Recognition of a Lachnospiraceae amidase by a minibinder

A binder that meets the edge of a β-sheet faces a mixed chemical problem. Exposed backbone groups need hydrogen-bond partners, nonpolar side chains need cover, and charged loops nearby must be compensated for any water they lose. The site on this N-acetylmuramoyl-L-alanine amidase from Lachnospiraceae combined all these features, and it was approached with a 75-residue minibinder. All structures and binding effects described here were computed, and none was measured.

Target sequence: MRIDRSYLGNQNTYAENNPKCIVVHNTDNFAAGADARAHARAQHDGNFQNISAHYYVDDGDTAYQAAPHSRGCWHVGINYGGKNLFQQYGNKNSIGVEMCAGRV

Starting binder: MTEEERLEINERKAERLAELADEIIEELGGDFGFSKEEIREALLRQLLEGSHEPVVVVPRSSKGEESVLASEKRQ

The two are predicted to dock like this:
């Protein structure tokens, strides 16, 4: 698999991150029909108001990295206080991977 | 789209995600104790069930709690 970094940027990110886990999201969080490249480009271009992820992935052979690991992303939601399943993981200590709905 | 086509797409998605997760794990340097195949199977299950819950991959040093299959609702 290839990682394309053409759309790497700082949009919708925190200035810090201490990655301790990987969180993989199933993509009902994003517009249906948009592929991974389109999502990474949208993030790079500032078209998302309140979300971001480090990687966007679909069924293609290329993952698109949209944020550096050193910056936290807005991917695990405020409803858990920025924390996830174990109360110890949140936006600033994780890597967010978004599985896009893609061409399906 | 047929159910067979949907299954094939979801199998590819799970494989891609597991490949990426494995590369990220190598960069993080943690002991994640799960094989790429275990990660792929957990991801494929979530995709086929239509679950909106995320799959969280944590290092073993998190005291043996579920690393790949651990999830809770984000809403």
């Amino acid at each position: 698999m290839r990682i394309d970094r053409s759309y790497l940027g700082n949009q919708n990110t925190y200035a810090e991150n201490n990655p301790k886990c990987i969180v993989v999201h199933n993509t009902d969080n994003f517009a249906a029909g948009a592929d991974a490249r389109a999502h990474a480009r949208a993030q790079h271009d500032g078209n998302f108001q309140n979300i971001s992820a480090h990687y966007y992935v679909d069924d293609g052979d290329t993952a698109y990295q949209a944020a550096p690991h050193s910056r936290g992303c807005w991917h695990v939601g405020i409803n858990y206080g920025g924390k996830n399943l174990f109360q110890q993981y949140g936006n600033k200590n994780s890597i967010g991977v978004e599985m896009c709905a893609g061409r399906v | 789209m047929t159910e067979e086509e949907r299954l094939e797409i979801n199998e590819r998605k799970a494989e891609r995600l597991a490949e990426l997760a494995d590369e990220i794990i190598e960069e993080l340097g943690g002991d994640f104790g799960f094989s790429k195949e275990e990660i792929r199977e957990a991801l494929l299950r979530q995709l086929l069930e239509g679950s909106h819950e995320p799959v969280v991959v944590v290092p073993r040093s998190s005291k043996g709690e579920e690393s790949v299959l651990a999830s809770e609702k984000r809403q």

In the starting model, the binder's first helix lay across the target's strands. Its Leu17, Leu20 and Ile24 covered nonpolar side chains, while Arg12, Lys13 and Arg16 gathered around target Asp59. A binder strand ran alongside the sheet, with Val55 and Val57 hydrogen-bonded to the backbone of target Val24 and Ile22. Each mutant was made from, and compared with, the best design so far, called the reference. The starting binder was the first reference.

The K13Q mutant was a poorer predicted binder. Binder Gln13 lay against target Asp59 and Met99, just as lysine had, so the contacts alone did not explain the decline. Glutamine is neutral, however, and the swap probably weakened the electrostatic attraction to the aspartate.

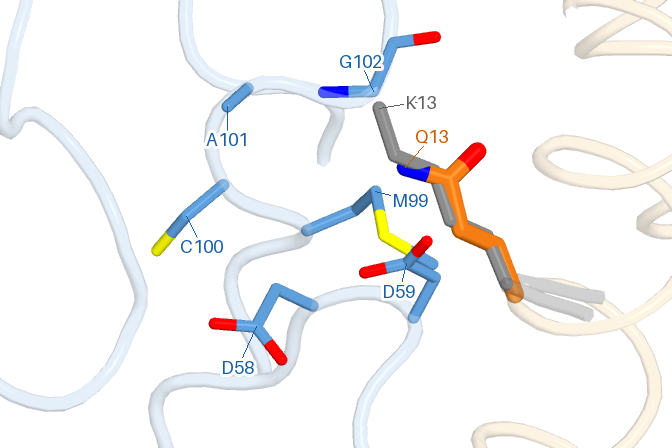
K13Q beside target Asp59 and Met99, with the old side chain gray, the new one orange and target residues blue. In every panel, a dashed line is a polar contact in that particular model; the text counts only contacts that most of the models share.

With E66D, predicted affinity was about the same. Neither acid made a lasting contact with the target from this binder loop, so shortening the side chain had little to disturb. Binder Ile24 picked up a contact with target His69, to no evident benefit, and the swap was not kept.

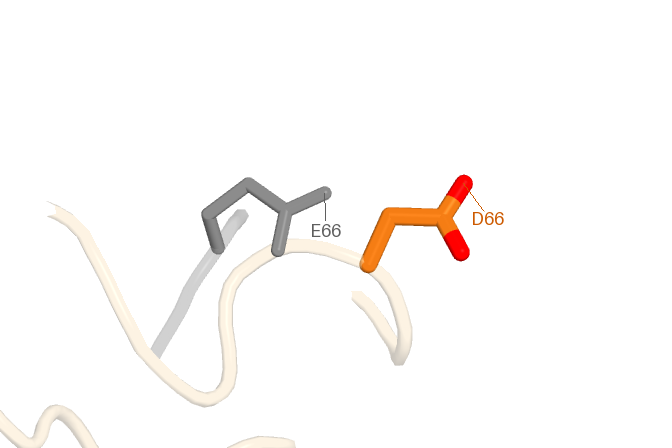
E66D, with the old binder laid onto the new pose and no target residue near enough to draw.

F32M also left predicted binding essentially unchanged and was set aside. Binder Phe32 had only grazed target Lys20, and the more flexible methionine grazed target Pro19 instead. Neither side chain was buried against the target, which may explain the tolerance.

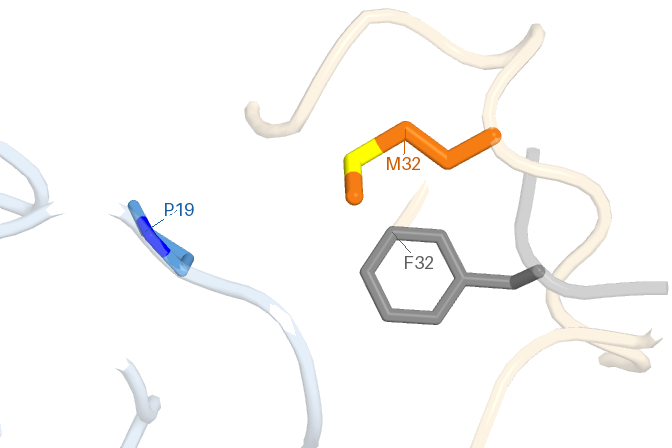
F32M near target Pro19, with the old binder laid onto the new pose.

The E72D mutant was neither a better nor a poorer predicted binder. Binder Glu72 had brushed target Tyr80, whereas aspartate settled against it and hydrogen-bonded to it through the binder backbone. Such a loop contact may repay little more than the cost of displacing water, and the reference stayed as it was.

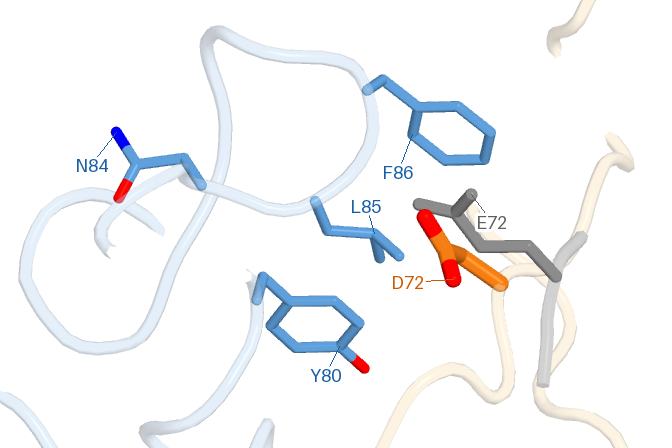
E72D with target Tyr80, Asn84, Leu85 and Phe86.

R74V was predicted to have little effect on binding and was not adopted. The long binder arginine had rested on target Tyr80, which the short valine scarcely reached, while binder Ile24 gained a contact with target His69. The tyrosine appeared to offer the binder's tail little in either direction.

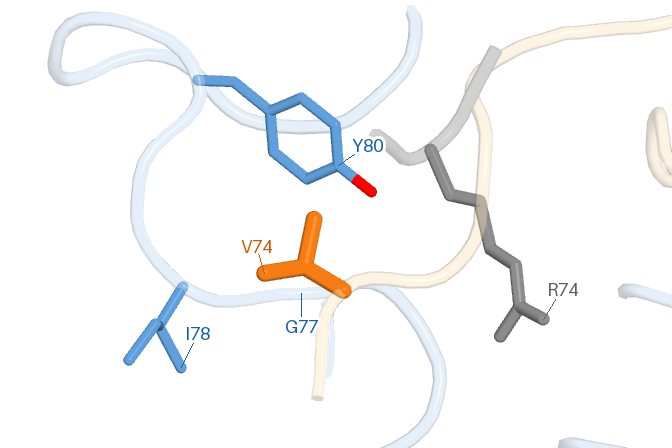
R74V near target Gly77, Ile78 and Tyr80, with the old binder laid onto the new pose.

Together, K13N, S51T and S71V were predicted to destabilize the complex. Binder Asn13 lost touch with target Met99 and only skimmed target Asp58 and Asp59. Binder Ile9 and Arg12 also left Asp59, breaking the arginine's salt bridge. Binder Thr51 preserved a backbone hydrogen bond to target Asn26, and Val71 gave up a faint contact with target Leu85. A short, neutral residue at position 13 was a plausible cause, in keeping with K13Q, although the swaps were not separated.

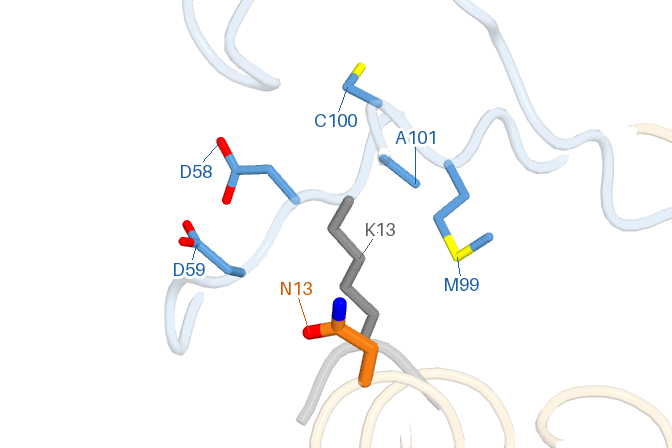
K13N with target Asp58, Asp59 and Met99.

E65V made no appreciable difference to predicted affinity and was dropped. Neither glutamate nor valine at this binder loop position engaged the target consistently, so the added nonpolar surface had nothing to cover.

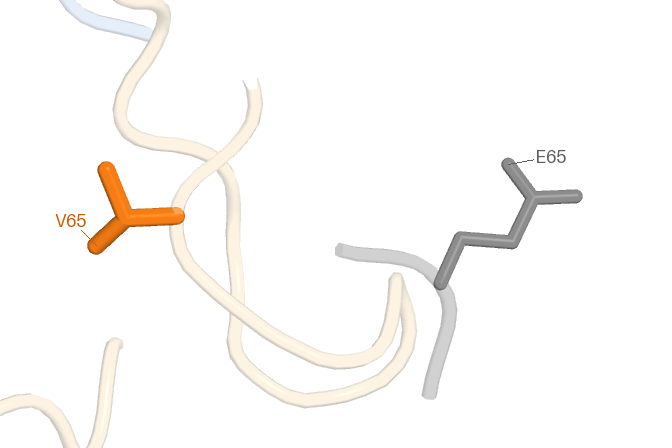
E65V, with the old binder laid onto the new pose and no target residue within drawing range.

Predicted affinity decreased when R16K, F32R and L43P were combined. Binder Lys16 formed a salt bridge with target Asp61 but lacked the arginine's hydrogen bond to the backbone of target Gly60. Binder Arg32 bonded to the backbone of target Pro19. In the binder's second helix, Pro43 abandoned the leucine's contact with target Val24, and binder Leu17 and Ile25 lost nonpolar contacts too. Proline lacks the amide hydrogen that a helix needs and may have loosened the fold, but no single swap could be blamed.

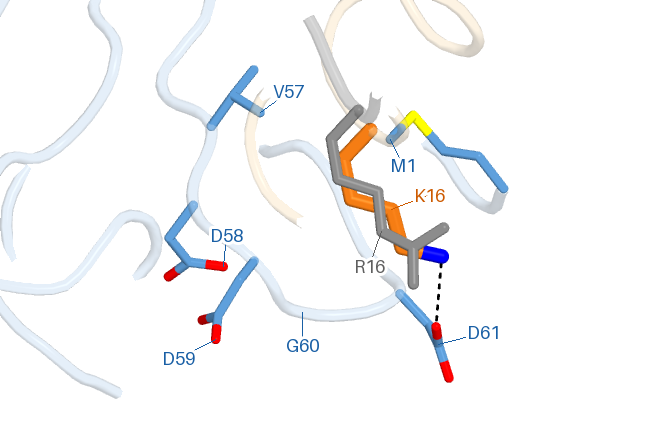
R16K among target Met1, Asp59, Gly60 and Asp61.

G33P was predicted to boost binding, and this mutant became the reference. Neither residue held a contact with the target, although binder Leu47 now reached target Met99. That contact had also appeared with F32M without benefit, so it was an unconvincing explanation. Replacing flexible glycine with proline may instead have stiffened the binder loop in a suitable shape.

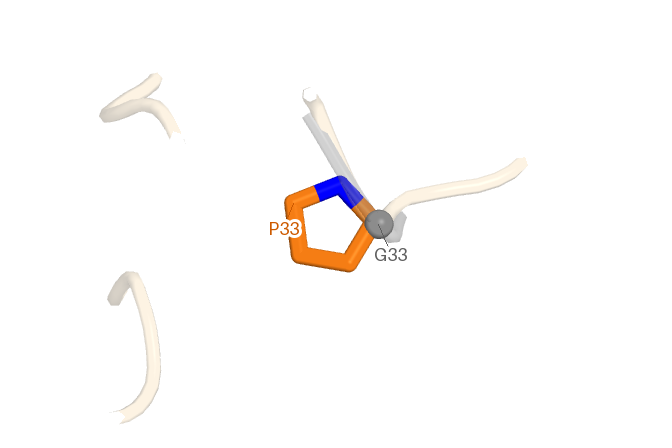
G33P, with no target residue close enough to be shown.

V58P left predicted affinity about level and was not retained at this stage. Proline lay against target Tyr89 as valine had, and binder Pro54 and Val56 added contacts with target His25 and Tyr89, respectively. Either compact, nonpolar residue seemed adequate at this end of the binder strand.

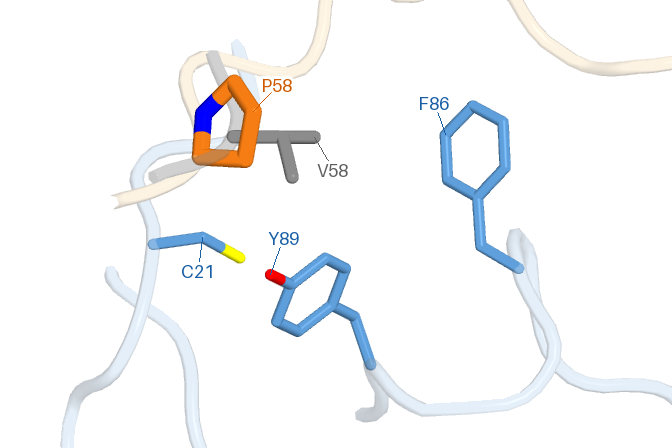
V58P with target Cys21, Phe86 and Tyr89.

K13R gave a better predicted binder and was carried forward. In the reference, binder Lys13 had touched target Asp59 and Ala101 and bonded to the backbone of Cys100. Arginine formed a salt bridge with Asp59, lay along target Met99 and bonded to the backbone of target Gly102. Binder Arg16 also paired with Asp59 as Arg12 withdrew, and binder Arg6 reached target Val104. The broad guanidinium group can donate hydrogen bonds in several directions, which probably let it link the acid to the neighbouring loop better than lysine or the neutral amides could.

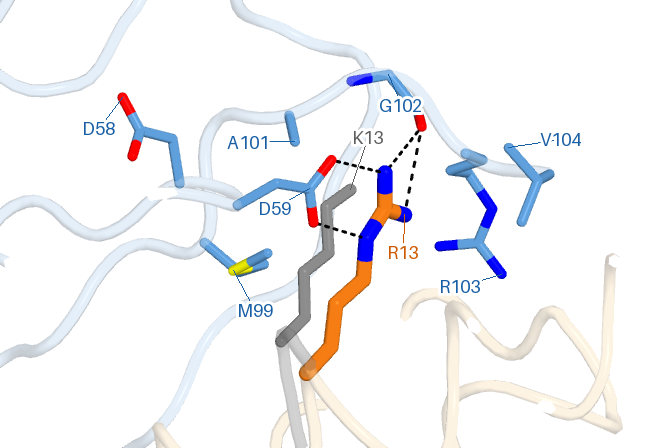
K13R with target Asp59, Met99 and Gly102.

The combination of L20M, L47Y and G50H was predicted to diminish binding sharply. Binder Leu20 had sat among target Ile3, Tyr55, Ala63 and Val97, and methionine traded Ile3 for target Met1 and Val57. Binder Tyr47 stayed against target Asn26, while His50 lost the glycine's backbone hydrogen bond to target Arg103. A poorer fit in the nonpolar patch, crowding by tyrosine or strain in the loop could each have contributed.

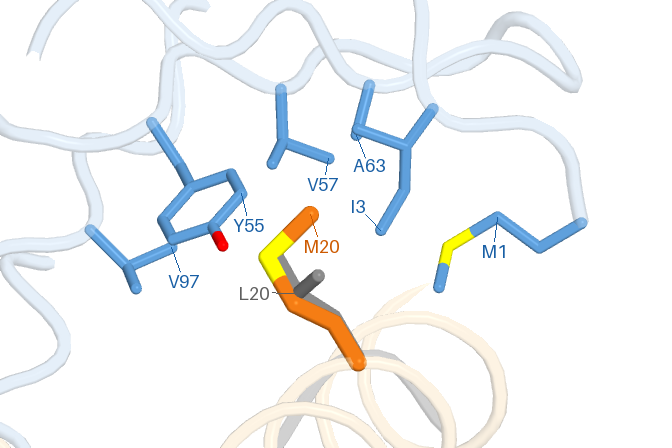
L20M among target Met1, Ile3, Tyr55, Val57, Ala63 and Val97.

I9L was predicted to destabilize the complex. Binder Ile9 had rested against target Val104, but leucine lay against target Asp59. Binder Arg6 lost Val104 as well, and Arg13 lost both its salt bridge and its bond to target Gly102, although binder Arg12 regained Asp59. Since the two residues are isomers, the position of the side-chain branch apparently helped organize this polar network.

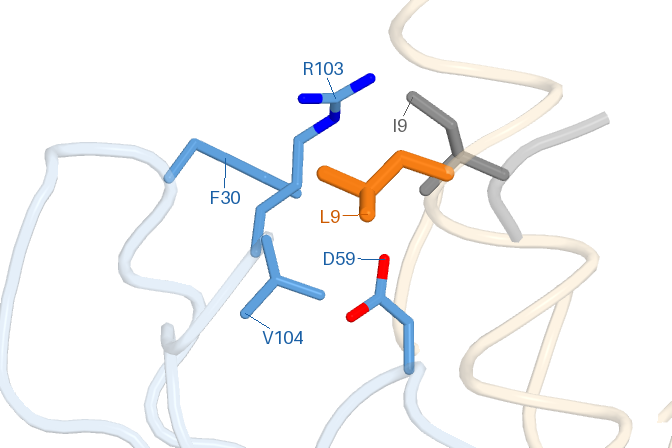
I9L with target Phe30, Asp59, Arg103 and Val104.

The mutant bearing R16I, G50P and V55S was a far poorer predicted binder. Binder Ile16 still touched target Asp59 but could not reproduce the arginine's salt bridge or its hydrogen bonds to the backbone of target Asp59 and Gly60. Binder Pro50 lost the bond to target Arg103, and binder Arg6 and Ile9 parted from target Val104. Binder Ser55 kept its backbone pairing with target Val24, though serine favors strands less than valine does. Putting a hydrocarbon beside the acidic loop was a likely cost, but its share remained unknown.

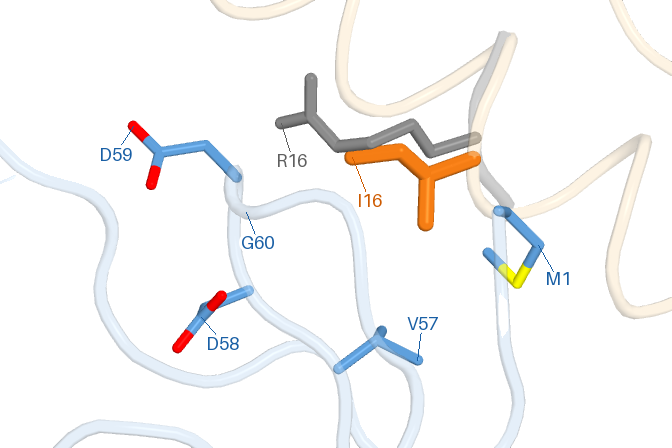
R16I beside target Met1, Asp58, Asp59 and Gly60.

With N10I, L17F and L47N, predicted affinity decreased steeply. Binder Leu17 had spanned target Val24, Val57 and Met99, whereas phenylalanine kept only Val24, suggesting that the rigid ring fitted badly. Binder Asn47 left target Asn26 and merely brushed target Arg103. Binder Ile10 made fuller contact with target Val104 than asparagine had, which evidently did not offset the combined losses.

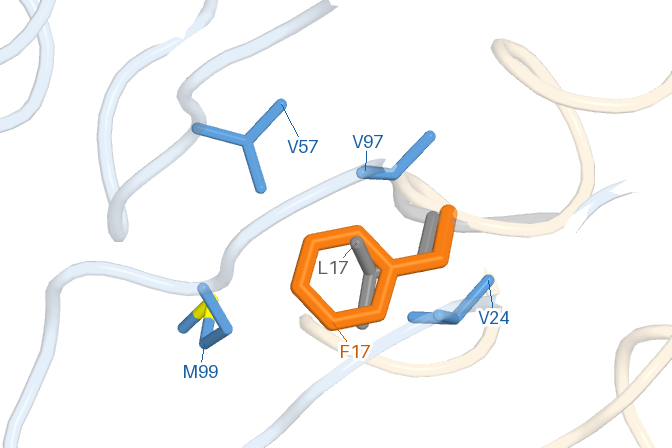
L17F with target Val24, Val57, Val97 and Met99.

V57F, V58P and P59E together were predicted to stabilize the complex, and the mutant became the reference. Binder Phe57 kept the backbone pairing with target Ile22 and added a contact with target Val24, while binder Pro58 stayed against target Tyr89. Binder Pro59 had simply touched target Lys20, but glutamate formed both a salt bridge and a backbone hydrogen bond with it. Farther away, binder Asn10 bonded to the backbone of target Val104. Because V58P alone had been neutral, the gain probably came from the added nonpolar cover, the extended pairing, or both.

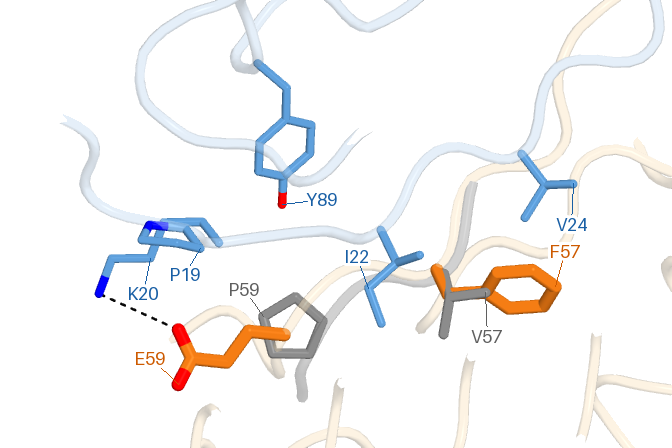
P59E and V57F with target Lys20, Ile22 and Val24.

G50P, H52G and P58V jointly had little effect on predicted binding and were not kept. Binder Pro50 moved against target Arg103 as Gly52 relinquished most of the histidine's contact with it, so these changes may have compensated for each other. Binder Val58 touched target Cys21 as well as Tyr89. The tolerance of Pro50 here suggested that it was not the sole cause of the earlier large decline.

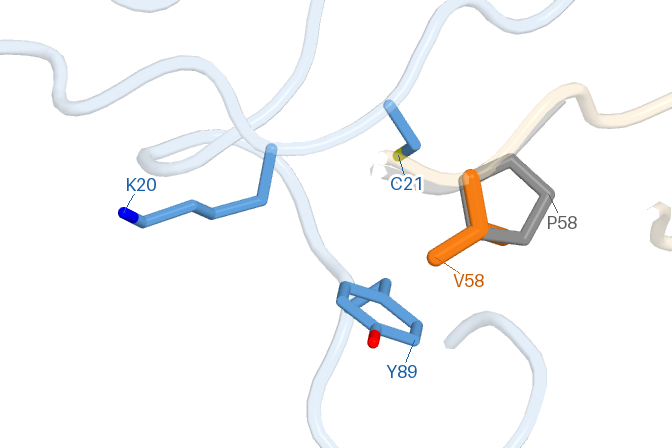
P58V with target Lys20, Cys21 and Tyr89.

N10I alone left predicted affinity about the same, and the reference stood. The swap exchanged binder Asn10's hydrogen bond to the backbone of target Val104 for a nonpolar contact with that residue, apparently an even trade. It also pointed to L17F, L47N or both as the source of the earlier loss.

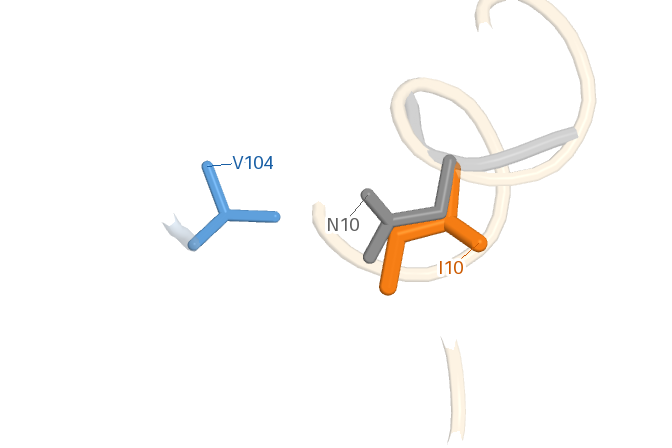
N10I beside target Val104.

The best design overall carried K13R, G33P, V57F, V58P and P59E. It was a far better predicted binder than the start, and its interface was modelled with confidence.

Final binder: MTEEERLEINERRAERLAELADEIIEELGGDFPFSKEEIREALLRQLLEGSHEPVVFPERSSKGEESVLASEKRQ

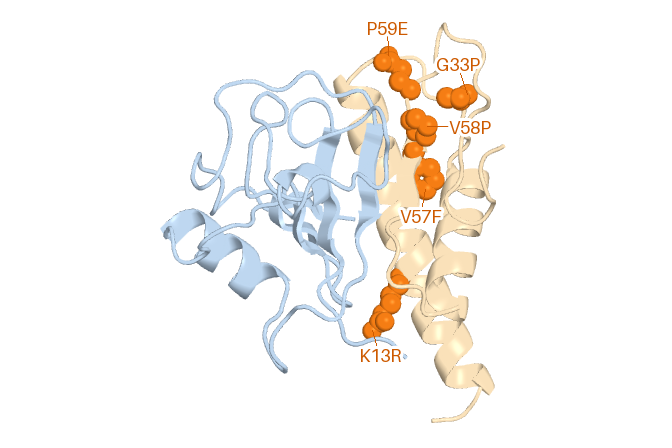
The final complex, with the target pale blue, the binder pale orange and side chains that differ from the start as orange spheres.

Around target Asp59, the predictions favored long, positively charged hydrogen-bond donors. Arginine was the best residue tried at binder position 13, supported by Arg16, while binder Ile9 lay against target Val104. Neutral amides at position 13 and leucine at position 9 were disfavored. Over the target's nonpolar sheet, the favored designs retained binder Leu17, Leu20 and Ile24, with Leu43 and Leu47 alongside. Replacing those leucines or Arg16 always accompanied a predicted loss, though only in combined mutants.

At the sheet edge, the predictions favored backbone pairing through binder positions 55, 57 and 59, with phenylalanine against target Val24 and glutamate beside target Lys20. They also favored proline at binder position 33, away from the interface, and accepted either valine or proline at 58. The swaps tried at positions 10, 65, 66, 72 and 74 offered little, leaving the acidic loop, the nonpolar patch and the strand edge as the features most worth matching.